User: The target is an XRE-family HTH domain transcriptional regulator from Pseudomonadota.

Target sequence: MPTKTHVRTYLPATQEALELMGLEIAAARKARKWSETTLAERAGISRSSVQRIERGSPKAEVGMVFELASLLGIPLFGDDRRARLASSREKAPLLPQRIRTSKPKVSDEF

Starting minibinder: SEEEIRELESLILFYKALYYFLDRLYEEARAAGDEEGMRRYGGLKREAKKDVRALKAQLRAAQ

Co-folded model of the target and the binder:
């Protein structure tokens, strides 16, 4: 008997961050002029999952969030954004390449 | 407790993504001189980092 009565959200800071992330995803989708359906098809997930993620729902599966971010070019692990900043902006070429650790997906200074 | 392990792994990845996303917002606020944003996103990312550490400890205990 599968139930989804567990509506306990994540920690308070996580809930605000989820809403902010959902807004970022929606903005990136709209910048590409994609419908929610188009994004769902390209990500291989349901349209309702896209809607949950864009609303910041705590029920969103983390793998689906990662798929959307990847398709939309949103840097969720900092490595993509920092690599972009380090390589294309005003960074001096002599700087250590700490940001080149973009290959590690989850292990950082935690 | 196989479901618990999978959920913990998913939560850890999600909190890490939240941390890096918040760090991006923090850096944009810092570059813009937005002190309110720096305080807000700085607090949120520190909480997310704490949550990652707590979840990793729970995952180790569940394995």
């Amino acid at each position: 008997m599968p139930t989804k009565t567990h509506v306990r959200t994540y920690l308070p800071a996580t809930q605000e961050a989820l809403e902010l992330m959902g807004l970022e995803i929606a903005a990136a989708r709209k910048a590409r002029k994609w419908s929610e359906t188009t994004l769902a098809e390209r990500a291989g997930i349901s349209r309702s999952s896209v809607q949950r993620i864009e609303r910041g729902s705590p029920k969103a599966e983390v793998g689906m969030v990662f798929e959307l971010a990847s398709l939309l070019g949103i840097p969720l692990f900092g490595d993509d954004r920092r690599a972009r900043l380090a390589s294309s902006r005003e960074k001096a070429p002599l700087l250590p390449q700490r940001i080149r650790t973009s290959k590690p997906k989850v292990s950082d200074e935690f | 407790s196989e479901e618990e392990i999978r959920e913990l792994e998913s939560l850890i990845l999600f909190y890490k993504a939240l941390y890096y996303f918040l760090d991006r917002l923090y850096e944009e606020a810092r570059a813009a001189g937005d002190e309110e944003g720096m305080r807000r996103y700085g607090g949120l990312k520190r909480e997310a980092k704490k949550d990652v550490r707590a979840l990793k400890a729970q995952l180790r205990a569940a394995q």

All structures and binding effects here are computed, not measured, and may be mistaken.

The first round is F14→N. The binder's F14 rests against the target's L18, V62 and V65. True or false: relative to the starting design, our reference, this is predicted to favor binding.

Advisor: False; it is predicted to disfavor binding, and no reliable pose emerges. A small polar amide is probably a poor substitute for a ring among those hydrophobic side chains.

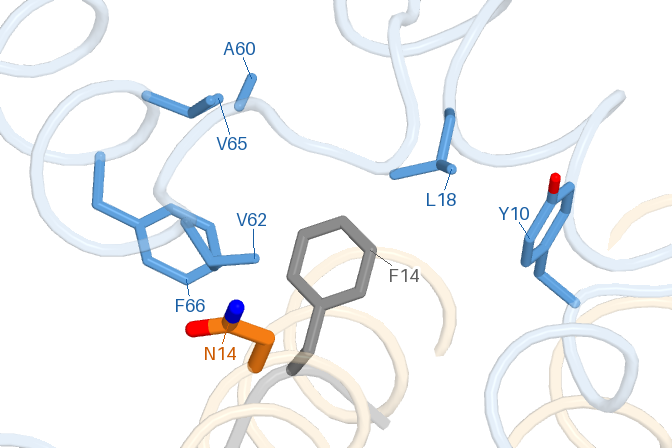
F14→N near the target's L18, V62 and V65, with the old side chain gray, the new one orange and target residues blue. These views use one predicted model apiece and draw its polar contacts as dashes; the description keeps to bonds found in a majority of the models.

User: Next come F21→K, L25→V and L44→I. F21 touches the target's L20, M21 and E24, L25 its L20, and L44 its A13 and E16. Does the modelled binder become less sticky?

Advisor: Yes, less sticky in the prediction, with its placement uncertain. Lysine may suit the greasy L20 and M21 badly, but the replacements aren't tested separately.

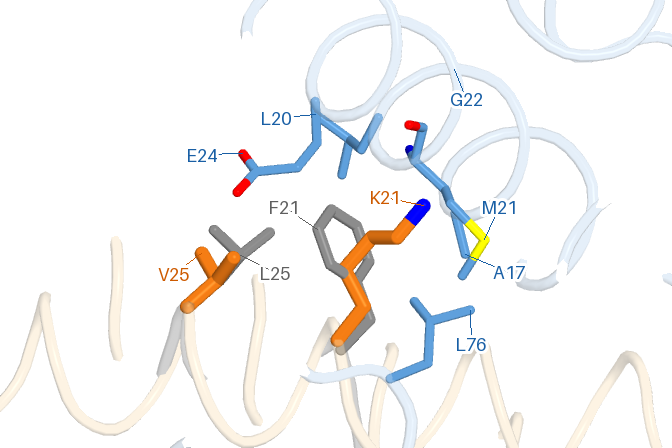
F21→K and L25→V, overlaid on the reference pose, near the target's L20, M21 and E24.

User: The binder's Y20 lies against the target's F77 and F110. Sort Y20→E by prediction: stronger binder, weaker binder or no change.

Advisor: Weaker binder, with no dependable pose predicted. Glutamate likely forfeits aromatic packing and puts a charge beside two phenylalanines.

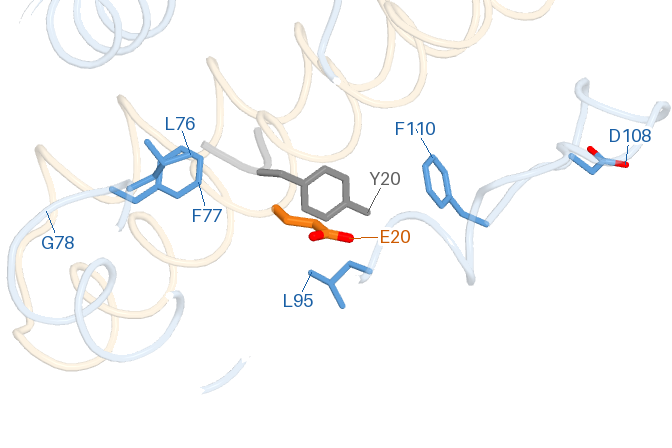
Y20→E near the target's F77 and F110.

User: Take K16→Y, R24→M and E27→D. K16 touches the target's F110, R24 forms a salt bridge with its E24, and E27 has no steady partner. True or false: these are expected to favor binding.

Advisor: False; they are expected to disfavor it, and the pose is unresolved. Methionine cannot form that salt bridge, which may be part of the cost.

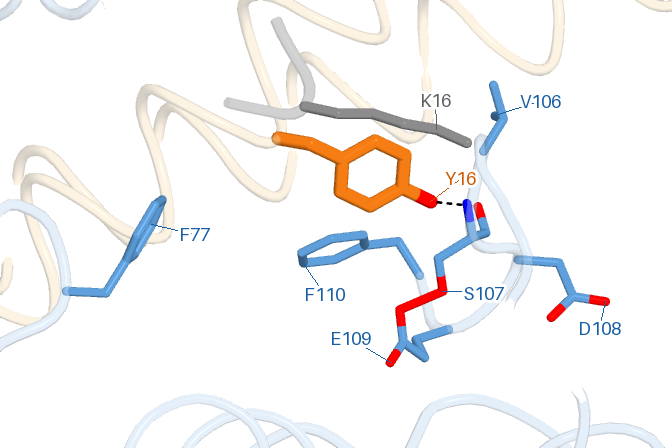
K16→Y near the target's F77 and F110.

User: What about L13→F with A48→H? L13 meets the target's F66, while A48 makes no lasting contact. Is the binder predicted to lose stickiness?

Advisor: No, it is predicted to become stickier, and this becomes the reference. The pose shifts: F13 reaches the target's F66 and F77, H48 packs and hydrogen-bonds with its T14, and R24 picks up its P75. Both larger side chains plausibly fill unused space, so neither gets sole credit.

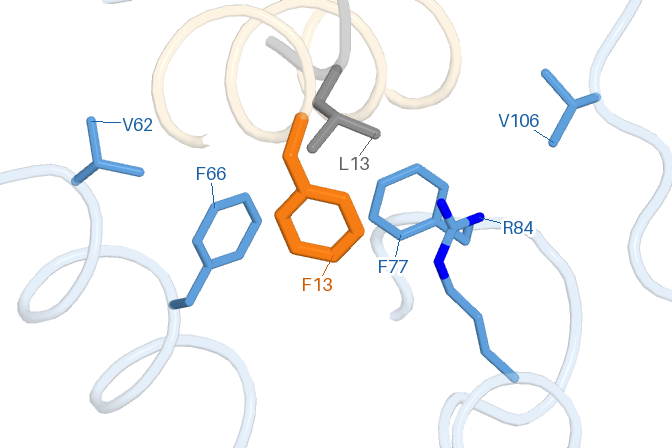
L13→F near the target's F66 and F77.

User: Now F14→Q, L18→F and E47→L. F14 contacts the target's L18, V62, V65 and F66; the binder's L18 contacts the target's A17, L18 and M21; E47 touches its A13. Stronger, weaker or unchanged in the model?

Advisor: A much weaker binder is predicted, without a trustworthy pose. A polar amide at 14 again seems a likely liability, though the other replacements may contribute.

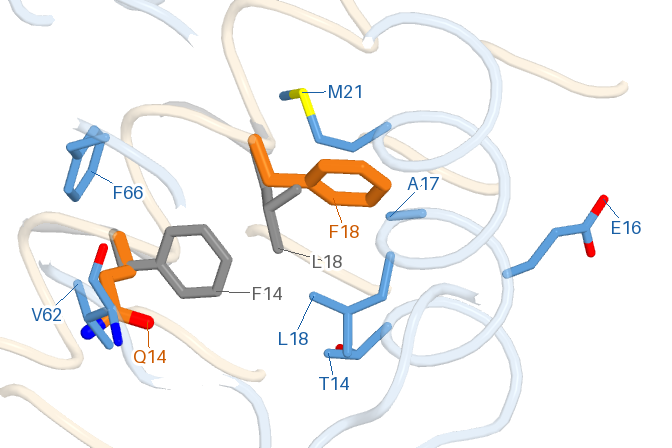
F14→Q and L18→F, overlaid on the reference pose, near the target's L18, M21 and V62.

User: The binder's E35, on helix 2, has no steady target contact. True or false: E35→R is predicted to favor binding.

Advisor: True, binding is predicted to improve, and R35 joins the reference. It has no steady partner either, and F14 loses the target's F66, so the contacts don't explain the gain.

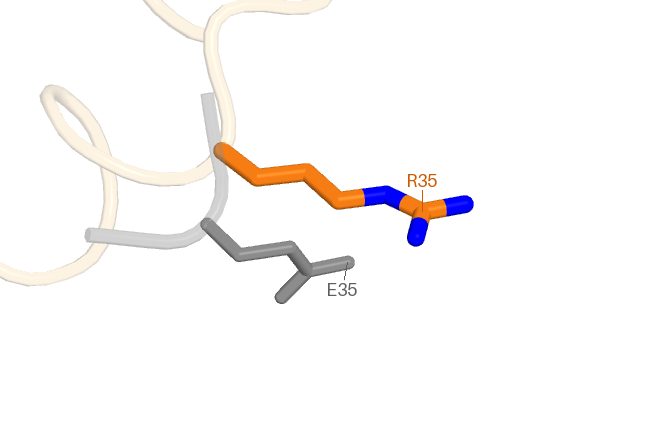
E35→R, with no target residue near enough to draw.

User: Consider Y20→S and D51→P. Y20 now touches the target's F77 and V106, while D51 touches its L11 and T14, hydrogen-bonding to the latter. Is the variant expected to be less sticky?

Advisor: Yes, it is expected to be less sticky. S20 keeps F77 and hydrogen-bonds to the target's backbone at L76 and G78, while P51 keeps only L11. F14 regains the target's F66 and H48 adds its A13. These gains perhaps cannot offset a lost ring and a proline within helix 2.

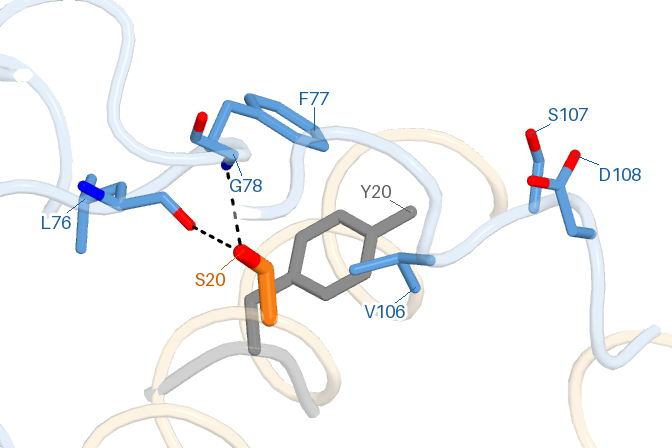
Y20→S near the target's L76, F77 and G78.

User: Which predicted bin fits Y15→V, K16→L and R40→H: stronger, weaker or no change? Y15 touches the target's T14, K16 its F110, and R40 pairs with its E16.

Advisor: Weaker by a wide margin, with no convincing pose predicted. Histidine, shorter and mostly neutral, probably cannot maintain the salt bridge, but the blame may be shared.

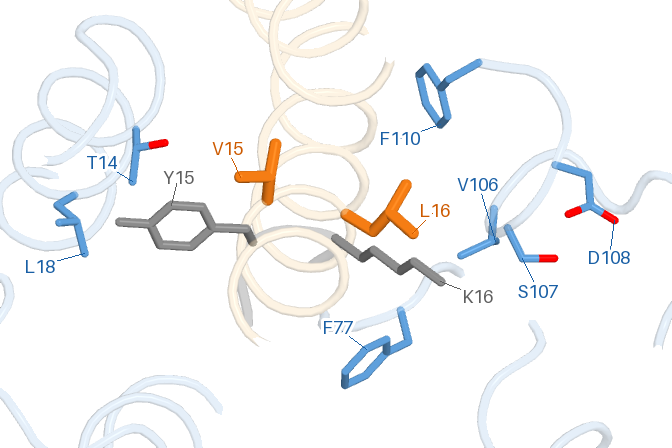
K16→L and Y15→V near the target's T14 and F110.

User: Next are E2→M, L11→Q and D51→I. E2 has no steady partner, the binder's L11 grazes the target's V7, and D51 touches the target's L11 and hydrogen-bonds to its T14. True or false: computed binding improves.

Advisor: True, the computed gain is large, and all three enter the reference. M2 and Q11 make no steady contact, and I51 only brushes the target's L11 and T14. F14 gains the target's Y10, T14 and F66 but loses V65, and the binder's L18 loses the target's M21. Removing a charge at 51 may let the helices settle better, though nothing isolates that effect.

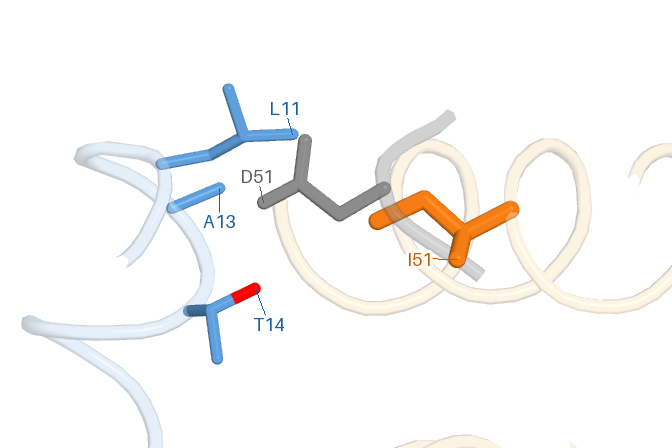
D51→I near the target's L11, A13 and T14.

User: Try F13→M, Y15→L and R24→N. F13 sits against the target's F66 and F77, Y15 against its T14, and R24 against its P75 while pairing with E24. Does predicted stickiness drop?

Advisor: Yes, it is predicted to drop sharply. The pose shifts, M13 keeps only F66, and L15 scarcely reaches T14. N24 hydrogen-bonds to the target's R81, which also forms a salt bridge with the binder's D23. Y20 trades the target's F110 for L76, and F14 loses T14. The new polar links apparently don't repay the lost packing and original salt bridge.

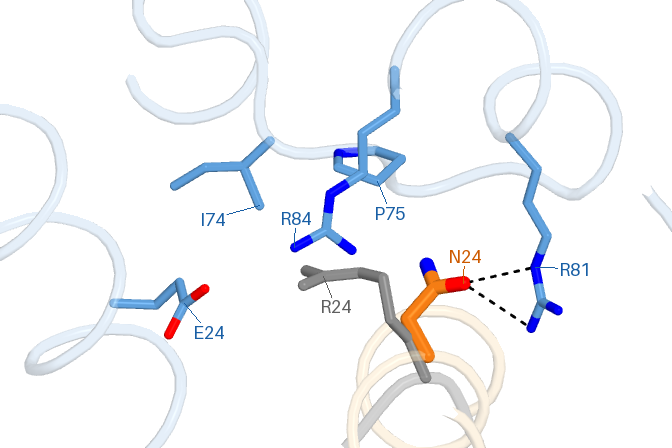
R24→N near the target's E24, P75 and R81.

User: Sort F13→Y, F21→L and L44→W as predicted stronger, weaker or unchanged. F13 touches the target's F66 and F77, F21 its L20, M21 and E24, and L44 its A13 and E16.

Advisor: Far weaker in the prediction, and the binder cannot be placed with confidence. A buried hydroxyl at 13, reduced coverage at 21 or crowding at 44 could each be responsible.

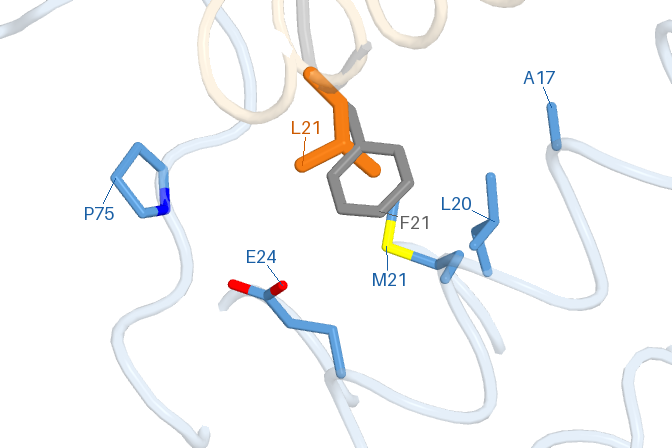
F21→L, overlaid on the reference pose, near the target's L20, M21 and E24.

User: The binder's L44 leans on the target's A13 and E16, and V52 on its F110. True or false: L44→A with V52→A is expected to favor binding.

Advisor: False; it is expected to disfavor binding strongly. Neither alanine holds a steady contact, Y15 loses the target's T14, and E47 loses its A13. Methyl groups seem too short to keep helix 2 seated.

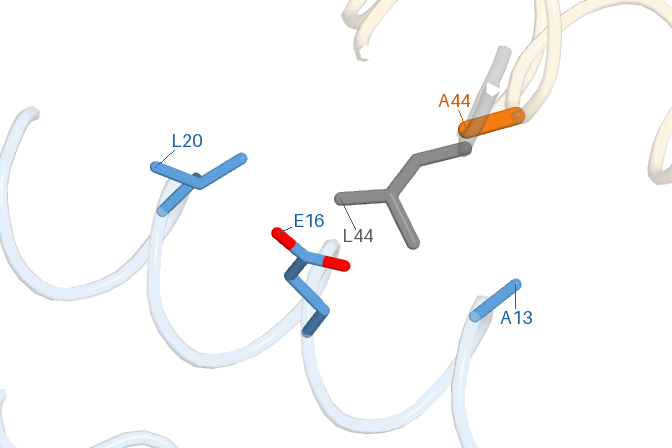
L44→A near the target's A13, E16 and L20.

User: The binder's Y19 touches the target's F110. With Y19→P, is the modelled binder less sticky?

Advisor: Yes, far less sticky as modelled, with no credible pose. Proline removes the aromatic ring and lacks a backbone NH, so it probably also distorts helix 1, which carries much of the interface.

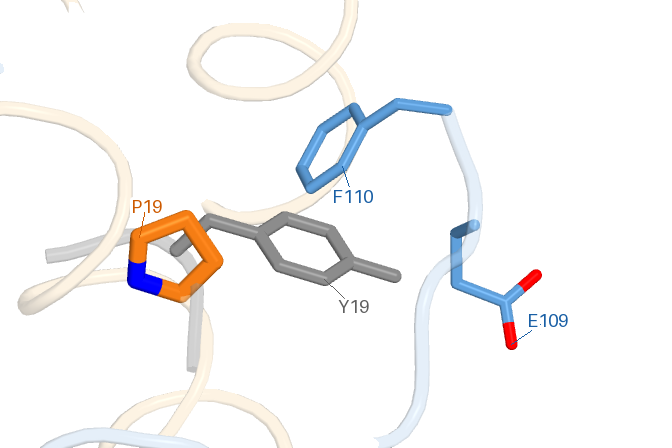
Y19→P, overlaid on the reference pose, near the target's E109 and F110.

User: Now F13→I and R24→D. F13 contacts the target's F66 and F77, and R24 its E24 and P75. Is the prediction stronger, weaker or no change?

Advisor: A much weaker binder is predicted, its pose in doubt. Aspartate may repel the target's E24, and isoleucine may fail to span both rings.

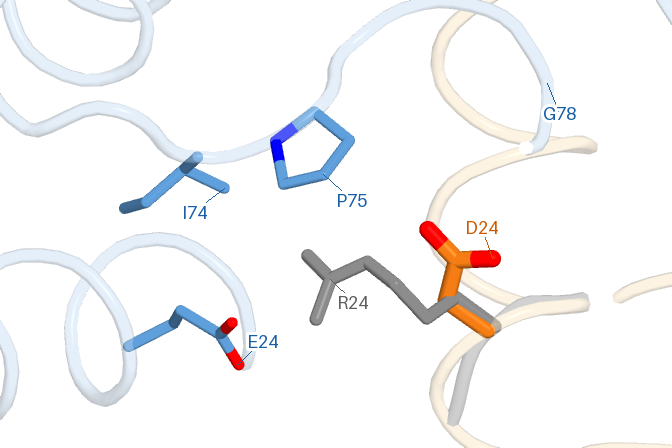
R24→D, overlaid on the reference pose, near the target's E24 and P75.

User: The binder's L18 now nestles against the target's A17 and F66, and Y19 against its F110. True or false: L18→K with Y19→F favors predicted binding.

Advisor: False; predicted binding suffers greatly, and no firm pose appears. Burying lysine's charge is a likelier cause than dropping tyrosine's hydroxyl, although neither is tested alone.

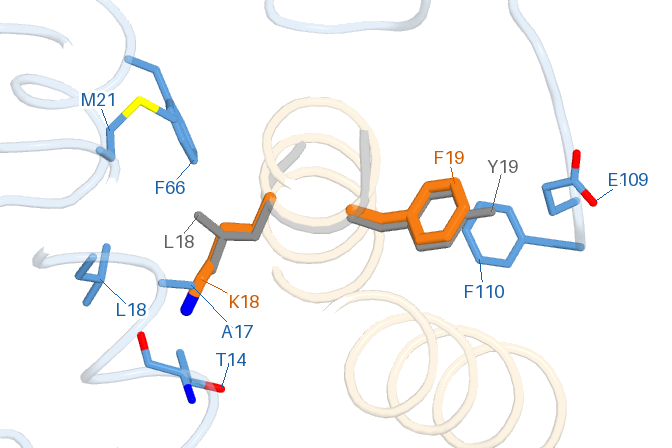
L18→K and Y19→F, overlaid on the reference pose, near the target's A17, F66 and F110.

User: How about Y15→E, R24→E and H48→R? Y15 touches the target's T14, R24 its E24 and P75, and H48 its A13 and T14, with a hydrogen bond to T14. Is stickiness expected to fall?

Advisor: Yes, a steep fall is expected, and the placement is unreliable. Glutamate at 24 would face a like charge, while the other replacements may upset the fit around the target's T14.

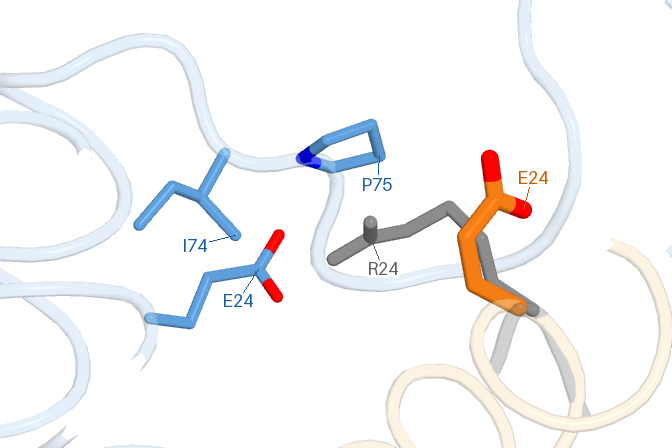
R24→E, overlaid on the reference pose, near the target's E24 and P75.

User: The binder's F14 spans the target's Y10, T14, L18, V62 and F66. Where does the prediction put F14→A: stronger, weaker or no change?

Advisor: Much weaker, according to the prediction. A14 retains only V62 and F66. Together with the asparagine and glutamine variants, this suggests the site needs bulk as well as hydrophobicity.

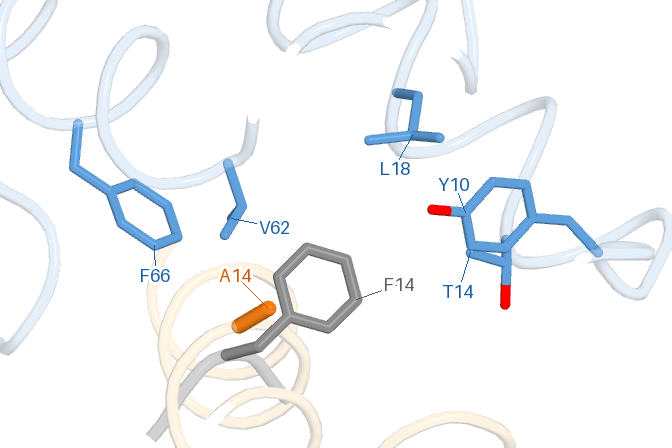
F14→A near the target's Y10, T14, L18, V62 and F66.

User: Take Y20→R and V52→I. Y20 lies against the target's F77, G78, V106 and F110 and hydrogen-bonds to its S107 backbone; V52 touches its F110. True or false: these are predicted to favor binding.

Advisor: False; they are predicted to disfavor it heavily, leaving the pose uncertain. Like glutamate and serine, arginine probably cannot reproduce the ring's packing, though isoleucine may also add crowding.

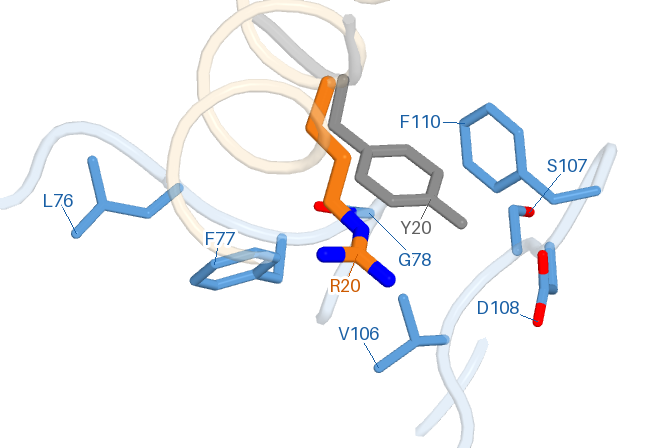
Y20→R, overlaid on the reference pose, near the target's F77, V106, S107 and F110.

User: Which design is best overall, and what does this target want?

Advisor: The best carries E2→M, L11→Q, L13→F, E35→R, A48→H and D51→I. It is predicted to bind far better than the start, with a confidently modelled interface.

Its sequence: SMEEIRELESQIFFYKALYYFLDRLYEEARAAGDREGMRRYGGLKREHKKIVRALKAQLRAAQ

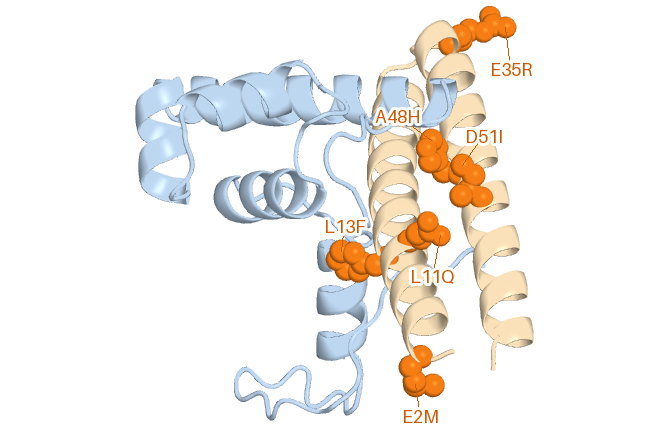
The whole final complex, with the target pale blue, the binder pale orange and side chains differing from the start as orange spheres.

The predictions favor an aromatic, hydrophobic face on the binder's helix 1. The clearest evidence is for F14, against the target's Y10, T14, L18, V62 and F66, and for Y20, among its F77, V106 and F110. Mostly combined replacements also support F13 at the target's F66 and F77, L18 at its A17 and F66, and F21 at its L20 and M21.

On helix 2, they favor L44 and V52 reaching the target's A13 and F110, H48 hydrogen-bonding to its T14, and tentatively an uncharged isoleucine at 51. The binder's R24 and R40 supply positive partners for the target's E24 and E16.

The predictions argue against shrinking the hydrophobic anchors or making them polar or charged, placing an acid at binder position 24, and putting proline inside either helix.